Designing a minibinder for a YafQ family toxin

The target is a type II toxin-antitoxin system YafQ family toxin from Acetomicrobium.

Target sequence: MLDIRYSSQFKKDIRRLKRQGKDLEKLREAILLLAEGVALPAHYLDHSLRGQWNKYREIHIENDWILIYRKTEKELSFSFNRFTFRTF

Starting binder: QRRRLTLELIPPIPLDRPGISPEERQREIERELRARGFGPDLSYAGDFTTVSALPEEFWDILMRAVDADPDDQ

Predicted structure:
């Protein structure tokens, strides 16, 4: 059993992505793997941020779509970039 | 044995652009985190919703919460 926390902004961003028709299954899959604590496939490029922000980690869901997360023994946080501005 | 999972969304970050240096990319990510109220020592100025669930159940609970708000925006 995990305690999972999310912000009101996280919920708003998910709602926006749904309205735009984005493929949330990729996000779901990434979140499930992180929640289960298994090693992520290499293509996610899971790594810590640099410097004073090194308690945050980043994965690449797609080329222009990252999820920032944090994990401690007591909590794991996710951050997610918007998909809608990926091309020009 | 209990792990707490916190999910935080960051606004769009224009990553993987041609010519961006690793240092510039990191600064953009840091800027977005600060704009959302996150600090480098895992501080956060906002509110969280906490869900205690199995991973598969969490996604269903989240999607129900997303769909439950009357949002025509």
């Amino acid at each position: 059993m995990l305690d999972i926390r999310y912000s009101s902004q996280f919920k708003k961003d998910i709602r926006r992505l749904k309205r735009q028709g984005k493929d949330l299954e990729k996000l779901r899959e990434a979140i499930l793997l992180l929640a289960e604590g298994v090693a992520l496939p290499a293509h996610y490029l899971d790594h810590s941020l640099r410097g004073q922000w090194n308690k945050y980690r980043e994965i690449h869901i797609e080329n222009d779509w990252i999820l920032i997360y944090r994990k401690t023994e007591k909590e794991l946080s996710f951050s997610f970039n918007r998909f809608t501005f990926r091309t020009f | 044995q209990r792990r707490r999972l916190t999910l935080e969304l960051i606004p769009p970050i224009p990553l993987d652009r041609p010519g961006i240096s690793p240092e510039e990319r990191q600064r953009e990510i840091e800027r977005e985190l600060r704009a959302r109220g996150f600090g480098p020592d895992l501080s956060y100025a906002g509110d969280f919703t906490t869900v205690s669930a199995l991973p598969e159940e969490f996604w269903d609970i989240l999607m129900r919460a997303v769909d439950a708000d009357p949002d025509d925006q």

Every structure and outcome here is computed, with effects judged by comparing modelled interfaces, and nothing is measured.

1. We begin with binder edits p.Thr6Val + p.Asp47Glu + p.Ser52Val. Thr6 pairs with the target's Leu76–Phe78 backbone, Asp47 grazes the target, and Ser52 hydrogen-bonds to its Asp3. Predicted affinity rises, making this the incumbent, our best so far. Val6 pairs with target Arg70 instead, while positions 47 and 52 make little contact. The new strand pairing may explain the gain.

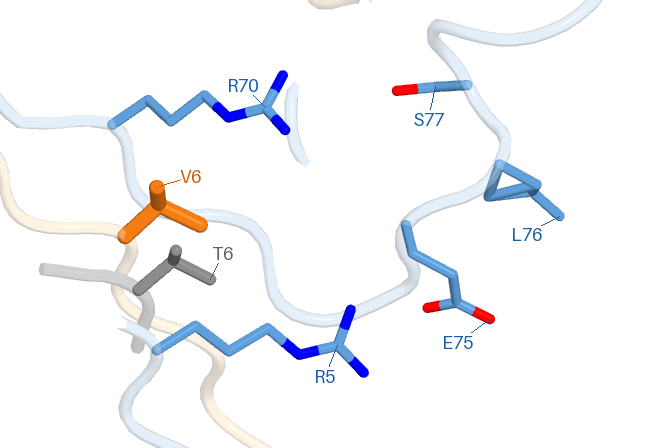
The p.Thr6Val edit near target Arg70 and Ser77, with the old side chain gray, the new one orange and target residues blue. Throughout, dashed lines are the polar contacts of just the one model drawn; the description keeps to bonds found in a majority of the models.

2. Next comes p.Arg4Asn + p.Val6Ala + p.Glu47Asp. Binder Arg4 forms a salt bridge with target Asp3, Val6 lies against target Arg70, and Glu47 is peripheral. The set is predicted to diminish binding. The bridge disappears and Ala6 returns to the earlier pairing, perhaps because alanine favors strands less than valine does.

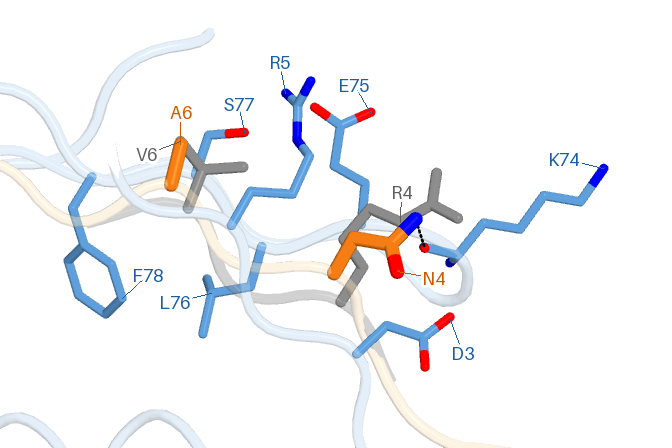
The p.Arg4Asn + p.Val6Ala edits near target Asp3, Arg5 and Leu76.

3. In p.Leu7Ile + p.Leu9Lys + p.Phe48Asn, both binder leucines touch target Phe10 and Leu67, while Phe48 covers target Arg5 and Tyr6. The result is a predicted loss. The binder shifts: Ile7 keeps its partners, Lys9 puts charge among hydrophobic residues, and Asn48 gives up the ring's packing. Either of the last two could be costly.

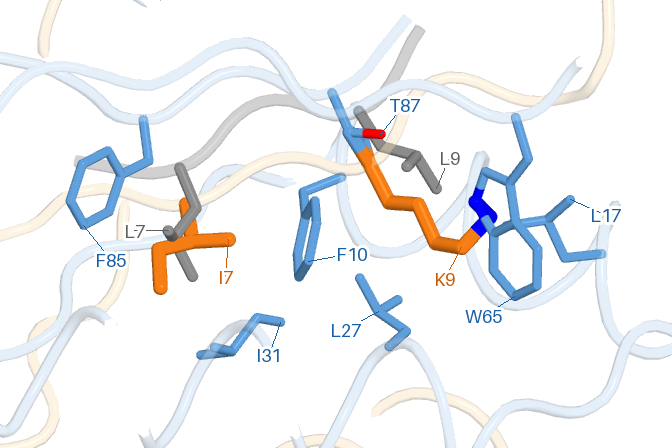
The p.Leu7Ile + p.Leu9Lys edits near target Phe10, Ile31 and Trp65.

4. Consider p.Arg3His + p.Val51Trp + p.Pro70Thr. Binder Arg3 makes a salt bridge to target Glu73, Val51 pairs with the target's Ile4 backbone, and Pro70 has no steady partner. Predicted affinity falls. Trp51 preserves the pairing, but His3, shorter and mostly uncharged, loses the bridge, a plausible cause.

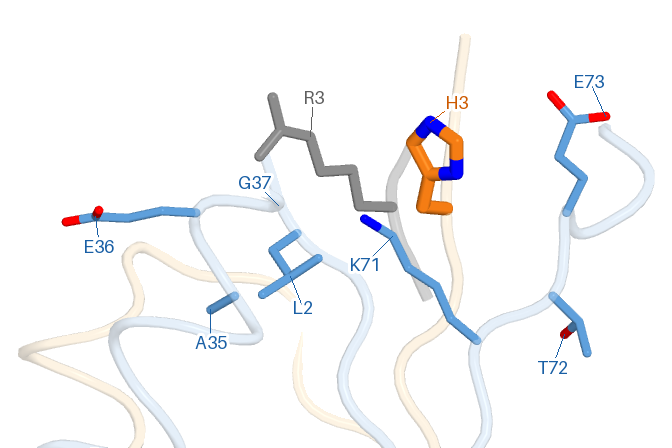
The p.Arg3His edit near target Lys71 and Glu73.

5. Now take p.Ile10Val + p.Phe38Tyr + p.Glu56His. Binder Ile10 touches target Ile66 and Ile68, Phe38 meets target Tyr56, and Glu56 brushes target Leu32. These edits are predicted to be neutral, so the incumbent stays. Val10 retains Ile68 and Tyr38 retains Tyr56, suggesting that similar side chains suffice.

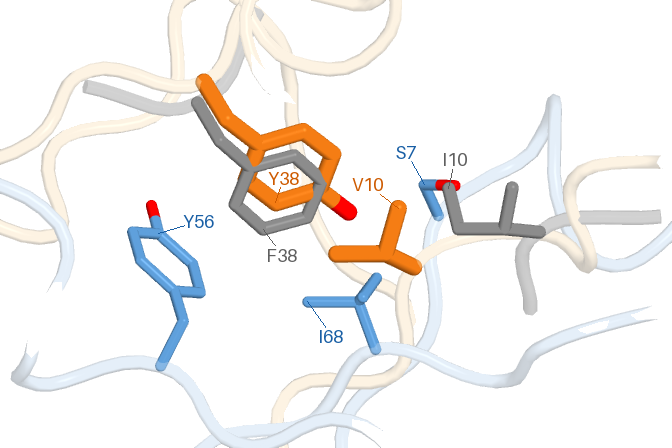
The p.Ile10Val + p.Phe38Tyr edits near target Ile68 and Tyr56, with the old binder overlaid on the new pose.

6. With p.Arg3Lys + p.Leu5Ile + p.Glu30Asp, we change the binder's bridge to target Glu73, a leucine against target Leu34 and Tyr69, and a glutamate on target Trp53. The combination is predicted to be deleterious. Asp30 gains hydrogen bonds, but the binder moves, Lys3 forms no bridge, and Ile5 loses both those partners. Shape apparently matters alongside charge and hydrophobicity.

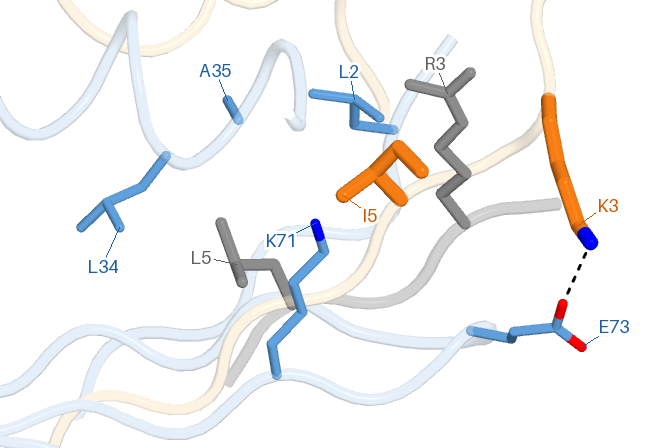
The p.Leu5Ile + p.Arg3Lys edits near target Ala35 and Glu73, with the old binder overlaid on the new pose.

7. We turn to p.Leu42Ile + p.Thr50Leu + p.Leu62Gln. In the binder, Leu42 nestles against target Lys55, Tyr56 and Arg70, Thr50 against Arg5, and Leu62 against Tyr6, Phe10 and Ile14. Predicted affinity drops. In a shifted pose, all three positions shed packing partners, which Gln62's new hydrogen bond to target Tyr6 seemingly cannot offset.

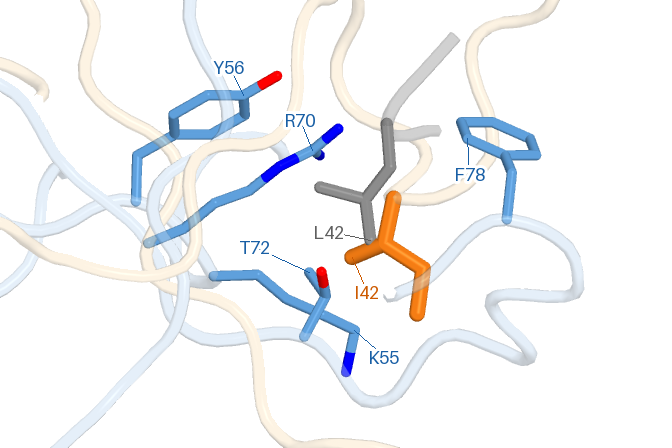
The p.Leu42Ile edit near target Lys55, Tyr56 and Arg70.

8. Here is p.Pro11Ala + p.Glu23Asp + p.Glu56Asp. Binder Pro11 rests on target Asp13, Glu23 bridges to target Arg50, and Glu56 makes little contact. This design is predicted to boost binding and becomes the incumbent. Asp23 keeps its bridge, Asp56 adds one to target Arg28, and Ala11 pairs with the target's Ile68 backbone. The strand slides, bringing binder Leu9 against target Ile4 and Ile31. Alanine supplies the backbone NH that proline lacks, which may favor this arrangement.

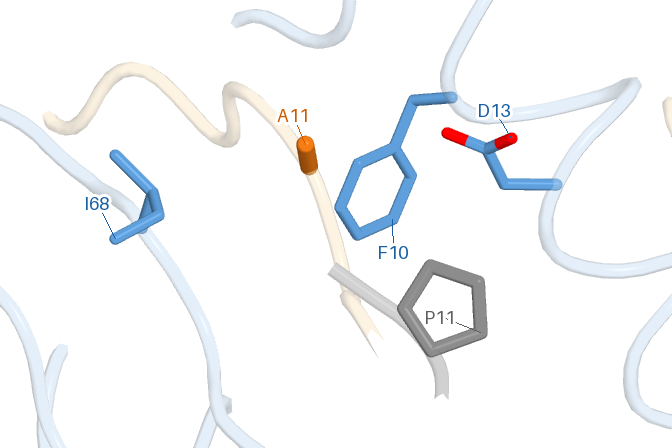
The p.Pro11Ala edit near target Asp13 and Ile68, with the old binder overlaid on the new pose.

9. In p.Phe38Tyr + p.Glu47Pro + p.Ala65Asp, binder Phe38 touches target Tyr56, Glu47 pairs with the target's Ser8 backbone, and Ala65 skims the surface. Predicted affinity holds steady, and the edits are dropped. Pro47 loses the pairing, while Asp65 bonds to target Tyr6 and Lys11, so the effects may cancel.

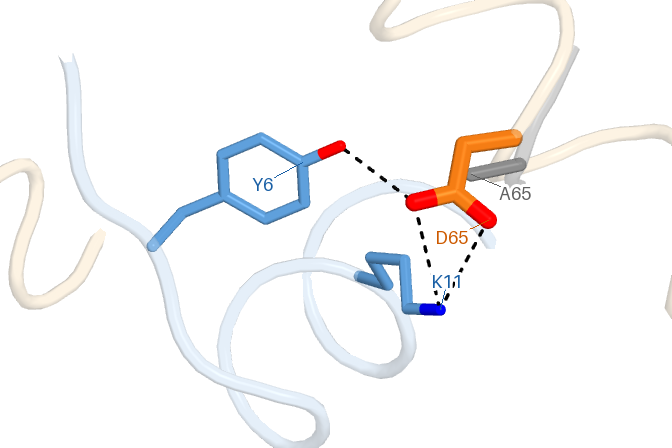
The p.Ala65Asp edit near target Tyr6 and Lys11.

10. Next is p.Leu9His + p.Asp56Thr + p.Asp71Leu. Binder Leu9 occupies the hydrophobic patch around target Phe10, and the aspartates bridge to target Arg28 and Arg15. The predicted effect is neutral, leaving the incumbent in place. Both bridges vanish, and the binder shifts so that His9 hydrogen-bonds to target Asp13 and pairs with Ile68. That rearrangement may compensate.

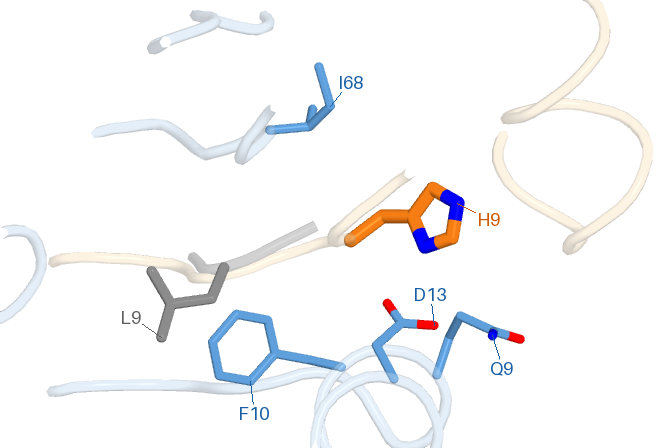
The p.Leu9His edit near target Gln9, Asp13 and Ile68, with the old binder overlaid on the new pose.

11. Now comes p.Leu33Trp + p.Pro40Val + p.Tyr44Phe. Binder Leu33 and Pro40 both touch target Trp53, and Tyr44 hydrogen-bonds to target Ser8 and Gln9. We see a large predicted loss. Phe44, lacking the hydroxyl, loses steady contact. Val40 keeps its partners and Trp33 adds target Tyr56, but binder Gly39 loses its bond there. The missing hydroxyl and crowding are both suspects.

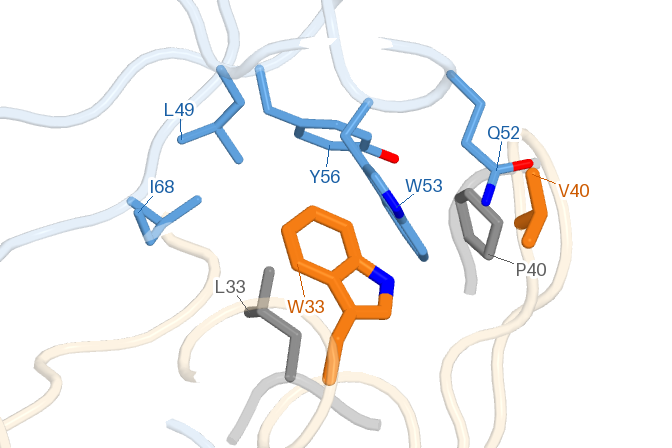
The p.Leu33Trp + p.Pro40Val edits near target Trp53 and Tyr56.

12. Take p.Pro12Asn + p.Pro22Ala + p.Phe48Trp. Binder Pro12 lies against target Phe10, Asp13, Leu17 and Leu27, Pro22's backbone bonds to target Arg50, and Phe48 covers target Arg5 through Ser7. A predicted gain makes this the incumbent. Asn12 adds hydrogen bonds to target Asp13 and Trp65, while Ala22 and Trp48 keep their contacts. The new bonds or the broader ring could be responsible.

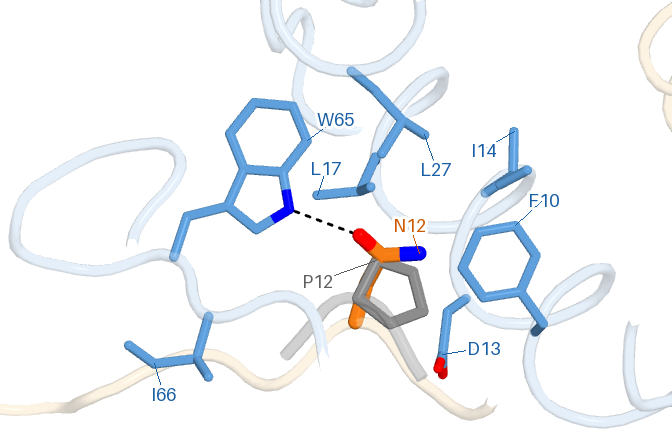
The p.Pro12Asn edit near target Phe10, Asp13 and Trp65.

13. For p.Arg4Glu + p.Ile29Phe + p.Trp48Asp, the binder starts with Arg4 bridging to target Asp3, Ile29 on target Leu49 and Ile66, and Trp48 over target Arg5 through Ser7. Predicted affinity falls sharply. Phe29 adds target Ile68, but Glu4 loses the bridge and Asp48 scarcely reaches the target. Charge reversal and loss of the ring may both contribute.

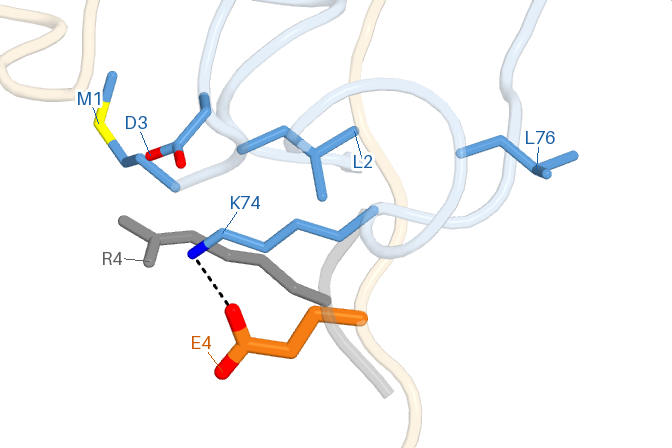
The p.Arg4Glu edit near target Asp3 and Lys74.

14. We move to p.Leu54Pro + p.Asp56Glu + p.Asp69Ser. Binder Leu54 has no steady partner, Asp56 bridges to target Arg28, and Asp69 touches target Arg15. Binding is predicted to be essentially unchanged, and the incumbent remains. None of the replacements makes much contact, suggesting again that the Arg28 bridge is dispensable.

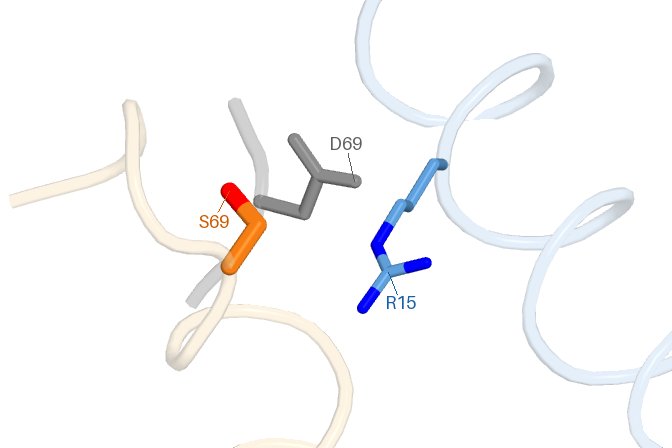
The p.Asp69Ser edit near target Arg15.

15. Consider p.Glu8Trp + p.Phe38Ile + p.Trp48Ser. Binder Glu8 bridges to target Arg5 and Arg70, while both rings touch target Ser7. This is predicted to be strongly deleterious. The binder shifts, Trp8 and Ile38 settle on target Tyr56, and Ser48 retains only target Arg5. Every design lacking a ring at 48 has fared worse, hinting that it matters, though it never changes alone.

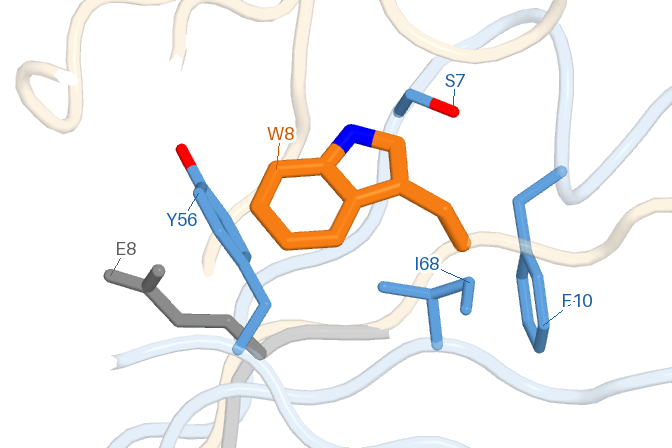
The p.Glu8Trp edit near target Tyr56 and Ile68, with the old binder overlaid on the new pose.

16. In p.Leu9Tyr + p.Leu42Ser + p.Phe58Val, binder Leu9 and Phe58 share target Ile4, Tyr6 and Ile31, and Leu42 lies against target Lys55, Tyr56 and Arg70. The edits are predicted to diminish binding. Tyr9 hardly engages, Ser42 keeps just a hydrogen bond to target Arg70, and Val58 trades target Tyr6 for Ala35. Thinner packing is the likely cost.

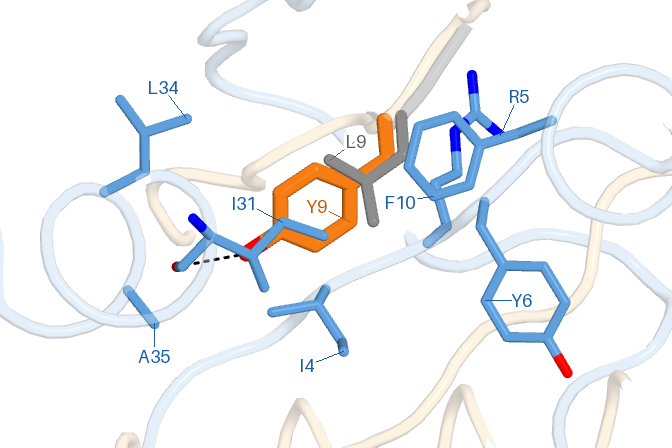
The p.Leu9Tyr edit near target Ile4, Phe10 and Ile31.

17. Now take p.Glu8Tyr + p.Trp48Tyr + p.Ala65Asp. Binder Glu8 bridges to target Arg5 and Arg70, Trp48 covers target Arg5 through Ser7, and Ala65's backbone bonds to target Arg15. The set is predicted to be neutral and is not kept. In a shifted pose, Tyr8 packs against target Tyr56 and Ile68, Tyr48 preserves the ring contacts, and Asp65 bridges to target Lys11. Glu8's bridges thus appear replaceable.

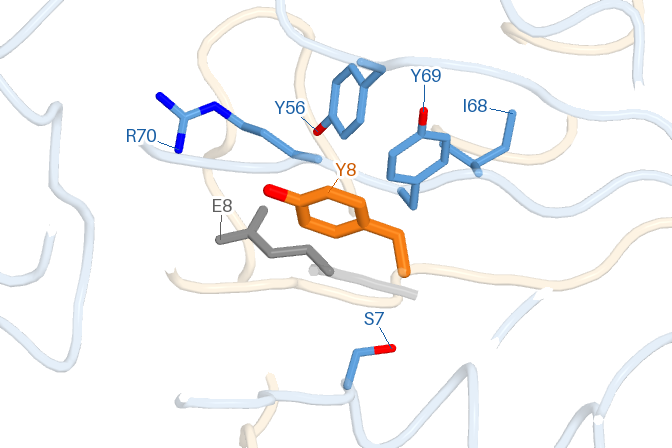
The p.Glu8Tyr edit near target Tyr56, Ile68 and Arg70, with the old binder overlaid on the new pose.

The best overall is design 12, which also carries the edits of designs 1 and 8. Its interface is confidently modelled, and its predicted binding is far better than the starting binder's.

Final binder: QRRRLVLELIANIPLDRPGISADERQREIERELRARGFGPDLSYAGEWTTVVALPDEFWDILMRAVDADPDDQ

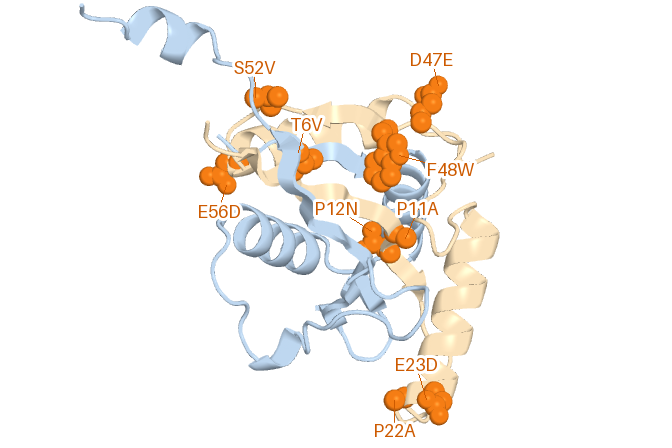
The final complex, with the target pale blue, the binder pale orange and side chains changed from the start as orange spheres.

What does this target want? Since edits came in groups, these preferences are inferences. The predictions favor a binder strand paired with the target's backbone, with valine at 6 and alanine and asparagine replacing prolines at 11 and 12. They favor arginines at binder positions 3 and 4, facing target Glu73, Glu75 and Asp3, and an aromatic ring at 48 over target Arg5 through Ser7.

They also favor hydrophobic binder residues Leu9, Phe58 and Leu62 on the patch formed by target Ile4, Tyr6, Phe10, Ile14 and Ile31, although histidine at 9 is tolerated with a shift. Binder Leu33 suits target Trp53, Leu42 suits target Tyr56, and Tyr44 offers a hydroxyl near target Ser8. Binder positions 56, 65 and 69 look permissive. The predictions argue against small polar residues at 48, lysine or tyrosine at 9, extra bulk at 33, and replacing Arg3, Arg4, Leu42 or Tyr44.